The binder covered a mostly helical, highly charged face of a bacterial chorismate mutase, with a short loop carrying a proline, an isoleucine and a tyrosine along one edge. Every structure and binding effect described here was computed, and none was measured.

Target sequence: MAAKKNDKDQHVRELEALRRRIDDLDARLLRLLNERARYSAAIGTLKTEKKLPIYDPDREETIFKRLVELNTGPLSGKAVIRLFERIIDESRLLQKHISLGLEEEVGRL

Starting minibinder, 89 residues: MSRRERRRARREFRRLLRLILRAARRGDFEGAIDHFEALGEVGVDNLIRRDAREALAALERIKEVPGVDENVRNAARLFQLRIRRRLAE

A model of the two together, with the target as the first chain:
Amino acid sequence: MAAKKNDKDQHVRELEALRRRIDDLDARLLRLLNERARYSAAIGTLKTEKKLPIYDPDREETIFKRLVELNTGPLSGKAVIRLFERIIDESRLLQKHISLGLEEEVGRL
Amino acid sequence: MSRRERRRARREFRRLLRLILRAARRGDFEGAIDHFEALGEVGVDNLIRRDAREALAALERIKEVPGVDENVRNAARLFQLRIRRRLAE
């Protein structure tokens, strides 16, 4: 009875400790994603100035090839690609919104 | 994701492709790009094999529209690459 209760309490503490580590990692990931987004926005400004297309499939493939090569798991290459598709799509939308001045319009409301 | 939600996503994907082709044929390339943005929100993960083959063909027709701009052509190729990766899985 007491031994089983102590095991259960240990598992709960272990789970909570792992969740705290994930929470810390999520904060660091968010910081890195926003840093990446700032560079993507700067690239968007340059693309607008040089009249380059916003969609760049060759660049997307280069990114994926590099990330798959860097990947050590446990995420699969497939999972990495799917995650970065979302990141790139959101970055493209940010580039468009900055180009149109939509952030300034949202700020006036 | 429920079966009903997956069917709705596939239906919306097809609808958006038709809207893109119509916009491209009219020379409304900004409108076509707006529809590609919505297509990205739907995503390619819910396409069954038949729908994927039809989508690849539709995207090819969009690229072949006379006078289509580079951004629309690039968007179409980007989605073709994403779909092909899914089919290879």
């Amino acid at each position: 009875m007491a031994a089983k209760k102590n095991d259960k309490d240990q598992h709960v503490r272990e789970l909570e400790a792992l969740r705290r580590r994930i929470d810390d990692l999520d904060a660091r990931l968010l910081r890195l994603l926003n840093e990446r987004a700032r560079y993507s926005a700067a690239i968007g400004t340059l693309k607008t100035e040089k009249k380059l297309p916003i969609y760049d499939p060759d660049r997307e493939e280069t990114i994926f090839k590099r990330l798959v090569e860097l990947n050590t798991g446990p995420l699969s290459g497939k999972a990495v690609i799917r995650l970065f598709e979302r990141i790139i799509d959101e970055s493209r939308l940010l580039q468009k919104h900055i180009s149109l001045g939509l952030e300034e319009e949202v700020g006036r409301l | 994701m429920s079966r009903r939600e997956r069917r709705r996503a596939r239906r919306e994907f097809r609808r958006l492709l038709r809207l893109i082709l119509r916009a491209a044929r009219r020379g409304d390339f900004e409108g076509a790009i707006d529809h590609f943005e919505a297509l990205g929100e739907v995503g390619v993960d819910n396409l069954i094999r038949r729908d994927a083959r039809e989508a690849l063909a539709a995207l090819e027709r969009i690229k072949e529209v006379p006078g289509v701009d580079e951004n629309v052509r690039n968007a179409a190729r980007l989605f073709q690459l994403r779909i092909r990766r899914r089919l290879a899985e």

The binder's fourth helix ran from the target's P53–Y55 loop past P57, E60 and E61 to E85, while its second helix met the target's Y55, R86, L93 and K96. Both chains had an R82 and an R86, so ownership matters. Swaps always refer to the binder, and each variant was made from the best design so far and compared with it.

The first variant carried I33K, in the second helix. Between it and the starting design, neither was the better predicted binder. The isoleucine had rested against the target's Y55, whereas the lysine only grazed the ring, so that contact seemed to contribute little. The starting design was kept.

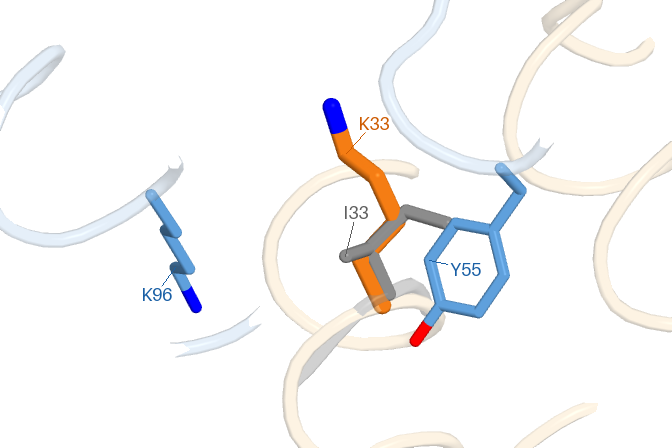
I33K beside the target's Y55 and K96, with the old side chain gray, the new one orange and target residues blue. Here and below, any dashes link polar atoms that lie close in one sampled model; some don't hold up in repeat predictions, and the text doesn't count them.

With N71G, L81Y and R86K together in the fourth helix, the design was predicted to perform far worse against the target. No reliable complex emerged. The binder's N71 had hydrogen-bonded to the backbone of the target's I54 and Y55, which glycine has no side chain to do. The other swaps altered residues facing the target's E61 and E85, however, so the blame could not be assigned.

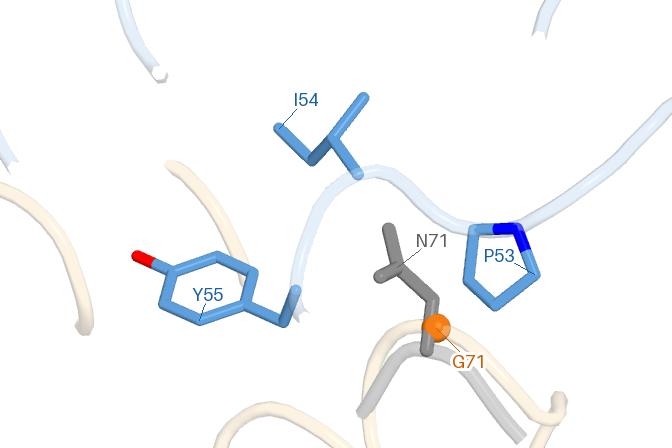
N71G with the target's P53, I54 and Y55.

The combination of E41P, N74A and R82Q appeared strongly unfavorable to modelled binding, and left the binder's placement uncertain. Alanine could not keep N74's hydrogen bond to the target's Y55 backbone, and glutamine lacked the charge with which the binder's R82 had paired with the target's E60 and D89. Proline may also have distorted the second helix. Any of these could have been enough.

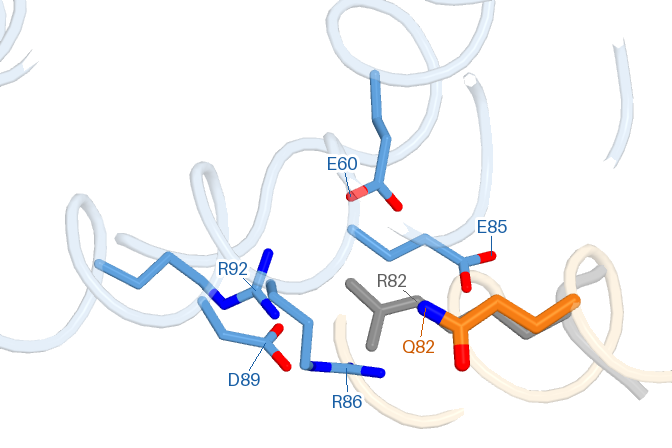
R82Q among the target's E60, E85, R86, D89 and R92.

As for F36M, in the second helix, predicted binding was essentially unaffected. Phenylalanine and methionine both merely brushed the target's Y55, as suits a position at the margin of the interface. The swap was not retained.

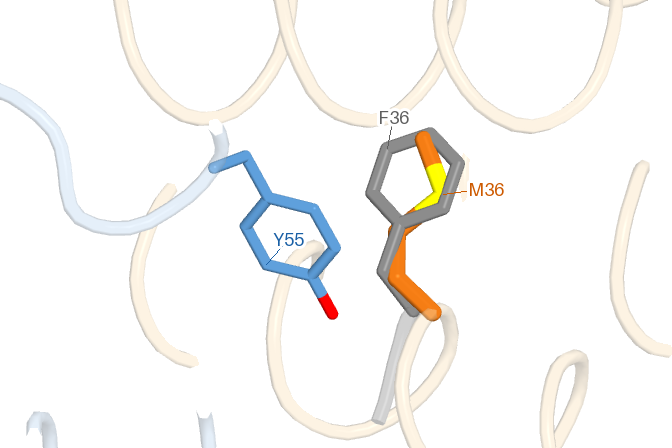
F36M near the target's Y55.

Combining I33L, E70D and R82L brought a large loss of predicted affinity, with no convincing docking. The first two were conservative changes to residues lying on the target's Y55 and P53. The last put a hydrocarbon among charged target side chains where arginine had made salt bridges. That made it the likeliest culprit, though it was not tested alone.

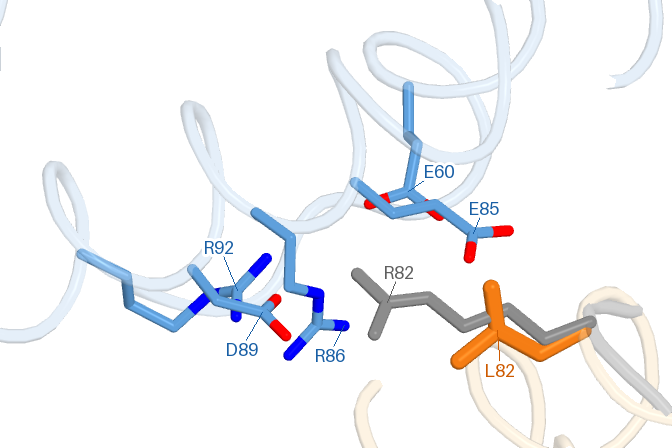
R82L, overlaid on the earlier design's pose, with the target's E60, E85, R86, D89 and R92.

Of the N74M variant and the starting design, the starting design was by far the better predicted binder. The asparagine had sat against the target's Y55 and P57 while hydrogen-bonding to the Y55 backbone. Methionine is longer and has no amide, and with it the complex could not be modelled with confidence. This lone swap suggested that a compact polar side chain at 74 helped fix the binder on the loop.

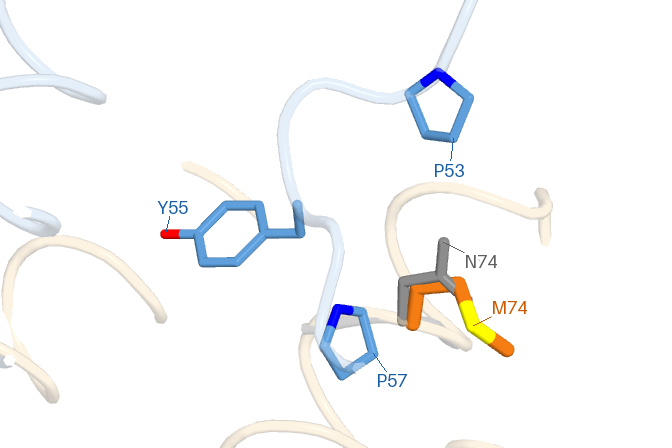
N74M, overlaid on the earlier design's pose, with the target's P53, Y55 and P57.

A variant bearing E37Y, L78R and E89H performed far worse in the predictions and found no dependable position on the target. It gave up the acids that had paired the binder's E37 with the target's K96 and the binder's E89 with the target's R82. It also put a long, charged side chain where L78 had fitted against the target's P57 and E60. These effects could not be separated.

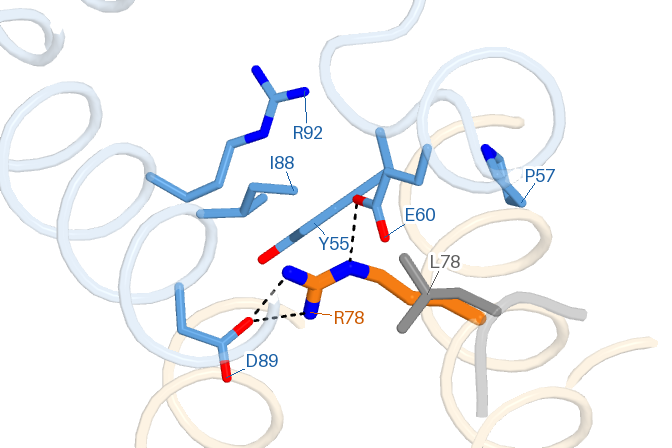
L78R with the target's Y55, P57, E60, D89 and R92.

On its own, R77W, in the fourth helix, seemed highly unfavorable to predicted binding. The arginine had lain on the target's P57 and formed a salt bridge with D58. Tryptophan still touched both residues but offered no charge to the aspartate, so contact alone was apparently no substitute for the ion pair.

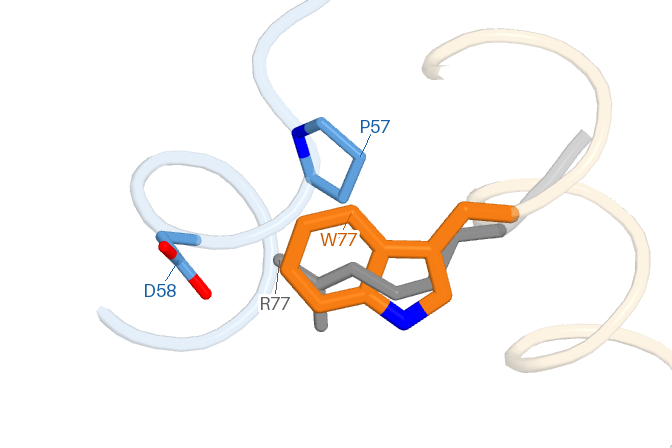
R77W against the target's P57 and D58.

With R85A, near the end of the same helix, predicted binding suffered, though less severely. The arginine had bridged the target's E61 and E85 and leaned on F64 and I81. Alanine made no lasting contact, so the cost probably reflected the loss of both charge and reach.

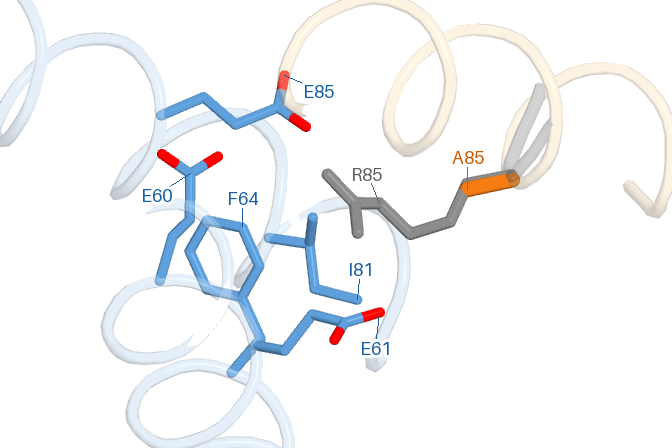
R85A facing the target's E61, F64, I81 and E85.

The neighboring swap, R86S, left predicted affinity roughly level. Serine lost the salt bridge to the target's E85, and the binder's E89 also lost its bridge to the target's R82. But the binder's R86 had itself sat close to that target arginine, and relief of the repulsion may have offset the losses. The starting design remained the best so far.

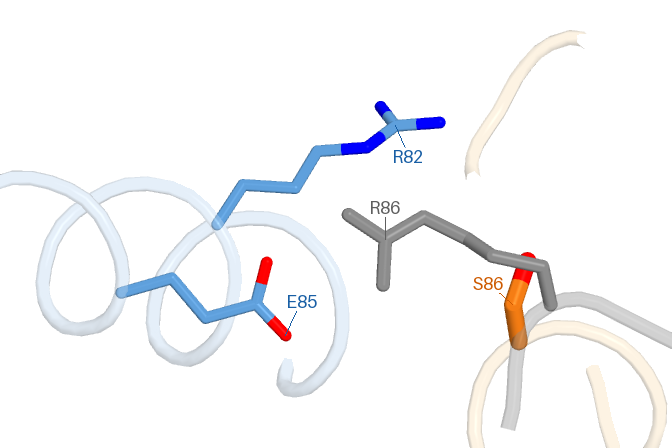
R86S with the target's R82 and E85.

Between the N71E variant and the starting design, the predictions again favored neither. Residue 71 still hydrogen-bonded to the backbone of the target's I54 and Y55, and now nestled against both as well as P53. Glutamate, able to accept bonds from backbone amides, could apparently stand in for asparagine, but it was not carried forward.

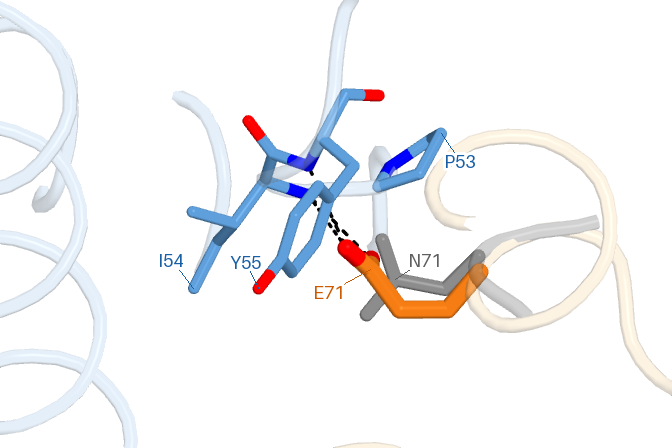
N71E along the target's P53, I54 and Y55.

The variant with E37M, E41R and D51E was predicted to perform better against the target. At binder position 37, methionine surrendered the salt bridge to the target's K96 but kept contact with L93 and K96 and extended it to Y55 and R92. A flexible nonpolar chain plausibly suited this patch of ring, leucine and long side-chain stems. E41R removed an acid from beside the target's E90 without making a steady contact of its own, and position 51, in the third helix, stayed off the interface. No swap could claim the credit alone, and all three passed into the new best design so far.

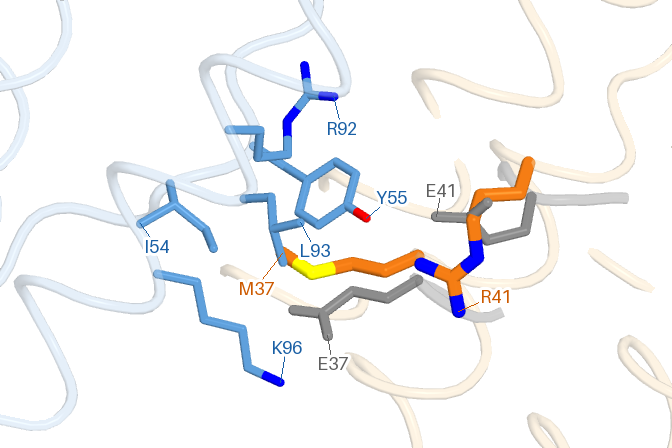
E37M and E41R with the target's I54, Y55, R92, L93 and K96.

Placed in that design, N74H, R77L and R85E looked strongly unfavorable to predicted binding, and no trustworthy complex formed. Each position had already proved sensitive alone. Here an imidazole replaced the amide at the target's loop, leucine could not pair with the target's D58, and glutamate brought a like charge toward the target's E61.

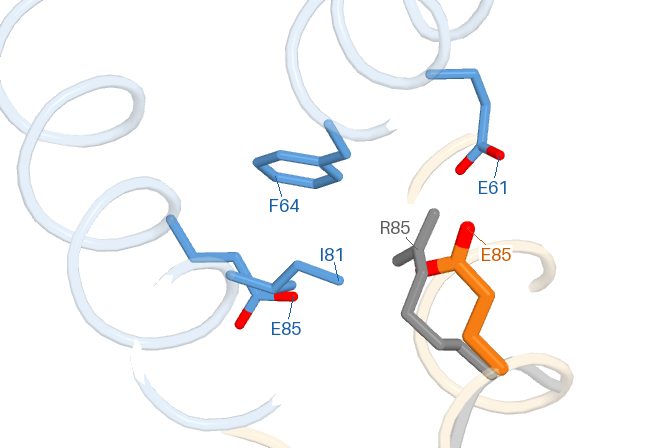
R85E, overlaid on the earlier design's pose, with the target's E61, F64, I81 and E85.

In the case of A75L, in the fourth helix, modelled binding suffered badly. Leucine touched the target's Y55 as alanine had, and the binder's N71 gained contact with that residue, but the binder's M37 came away from the target's R92, L93 and K96. The extra bulk probably acted as a wedge, keeping the second helix from seating.

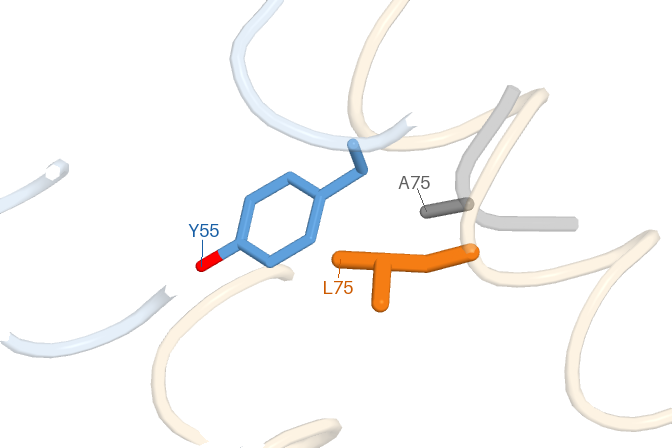
A75L against the target's Y55.

Together, G40Q, N71I and N74K gave a steep drop in predicted affinity and an unresolved binding mode. Both of the binder asparagines that had bonded to the target's loop backbone were gone. Glutamine also added bulk where the backbone of the binder's G40 had hydrogen-bonded to the target's R86. Losing the grip on the loop would fit the earlier N74M result, though crowding at 40 may have contributed.

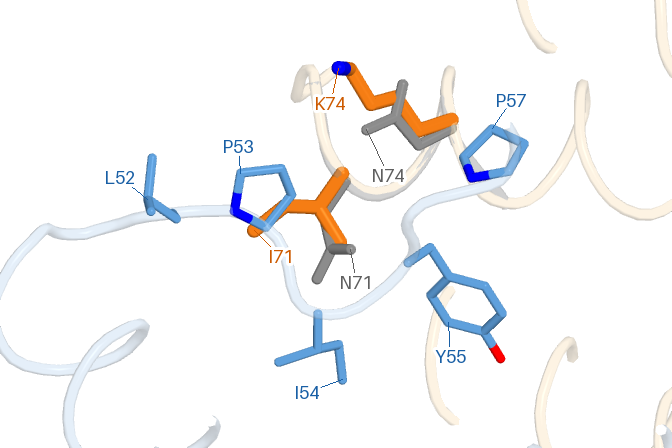
N74K and N71I, overlaid on the earlier design's pose, with the target's P53, I54, Y55 and P57.

Of the variant with D45E, L81Y and R82V and the best design so far, the latter was much the better predicted binder. Valine at 82 scarcely reached the target, forfeiting salt bridges to its E60, E85 and D89, and glutamate at 45 did not keep the aspartate's bridge to the target's R82. Tyrosine at 81 gained contact with the target's F64, but the binder's R85 lost both F64 and its bridge to E61, perhaps displaced by the ring. The binder's N71 also lost its bond to the target's I54, so the damage was widespread and hard to apportion.

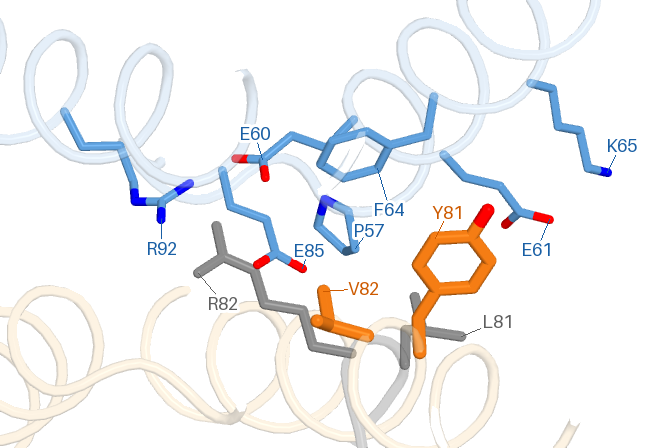
R82V and L81Y with the target's E60, E61, F64, E85 and R92.

The L81N variant performed better against the target in the predictions. Leucine and asparagine both lay against the target's E61 and no new hydrogen bond appeared, so the contacts did not explain the gain. A small polar amide may simply have been a more comfortable neighbor for a carboxylate. The swap was kept, making this the best design so far.

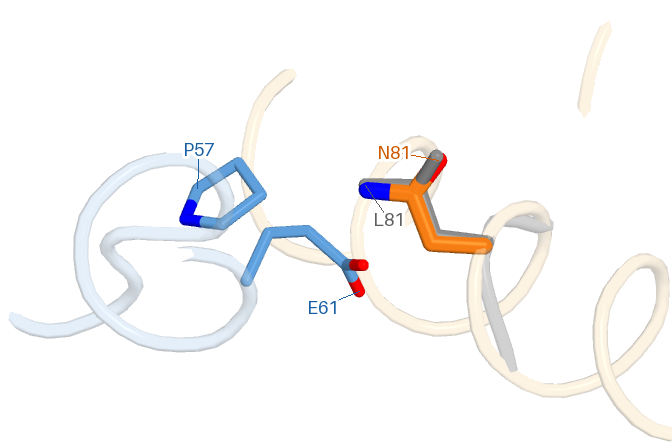
L81N beside the target's P57 and E61.

Added to that design, M37G, G40A and N71E appeared unfavorable to predicted binding. Glycine at 37 stripped away the methionine's broad contact, leaving only a glancing touch on the target's Y55, and with alanine at 40 the backbone bond to the target's R86 disappeared. Glutamate at 71 kept the loop hydrogen bonds and had been neutral earlier, so the second-helix swaps were the likelier cause.

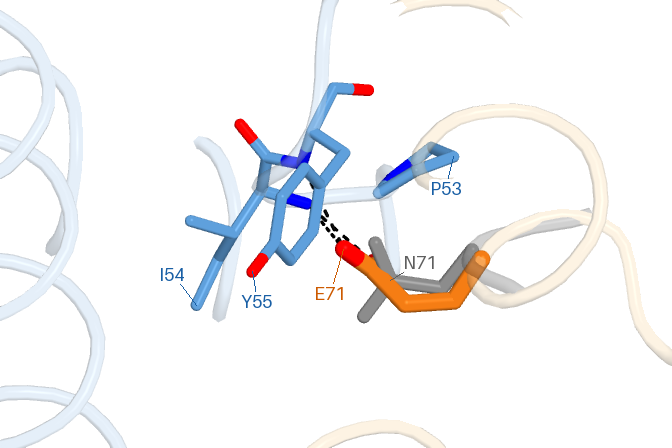
N71E with the target's P53, I54 and Y55.

The best design overall therefore carried E37M, E41R, D51E and L81N. It was predicted to bind far better than the start, with a confidently modelled interface.

Final sequence: MSRRERRRARREFRRLLRLILRAARRGDFEGAIDHFMALGRVGVDNLIRREAREALAALERIKEVPGVDENVRNAARLFQNRIRRRLAE

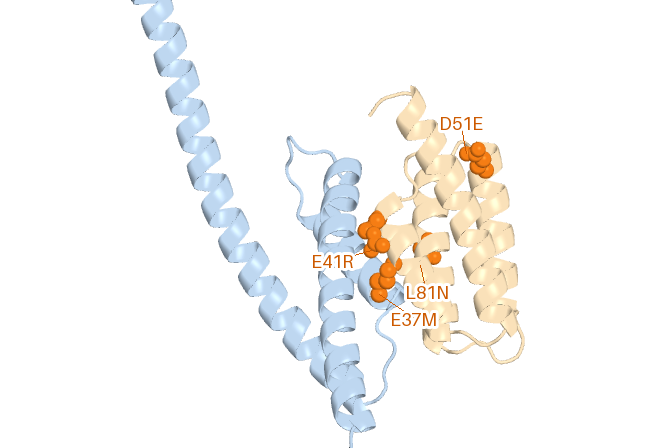
The whole final complex, target pale blue and binder pale orange, with side chains that differ from the start as orange spheres.

For this target, the predictions favored a binder that held the P53–Y55 loop through hydrogen bonds to its backbone, using asparagine at 74 and asparagine or glutamate at 71, with a small alanine at 75. They favored arginines at 77 and 85 facing the target's D58 and E61, and probably at 82 facing its E60, E85 and D89, although that position was only changed alongside others. Asparagine was preferred to leucine at 81. On the second helix, the evidence from combined swaps pointed to methionine at 37 across the target's Y55, R92, L93 and K96, glycine at 40, and no acid at 41. Binder positions 33, 36 and 86 tolerated the single swaps tried. What the predictions argued against was bulk at 75, losing the amide at 74, and stripping positive charge from the residues that faced the target's acidic stretch.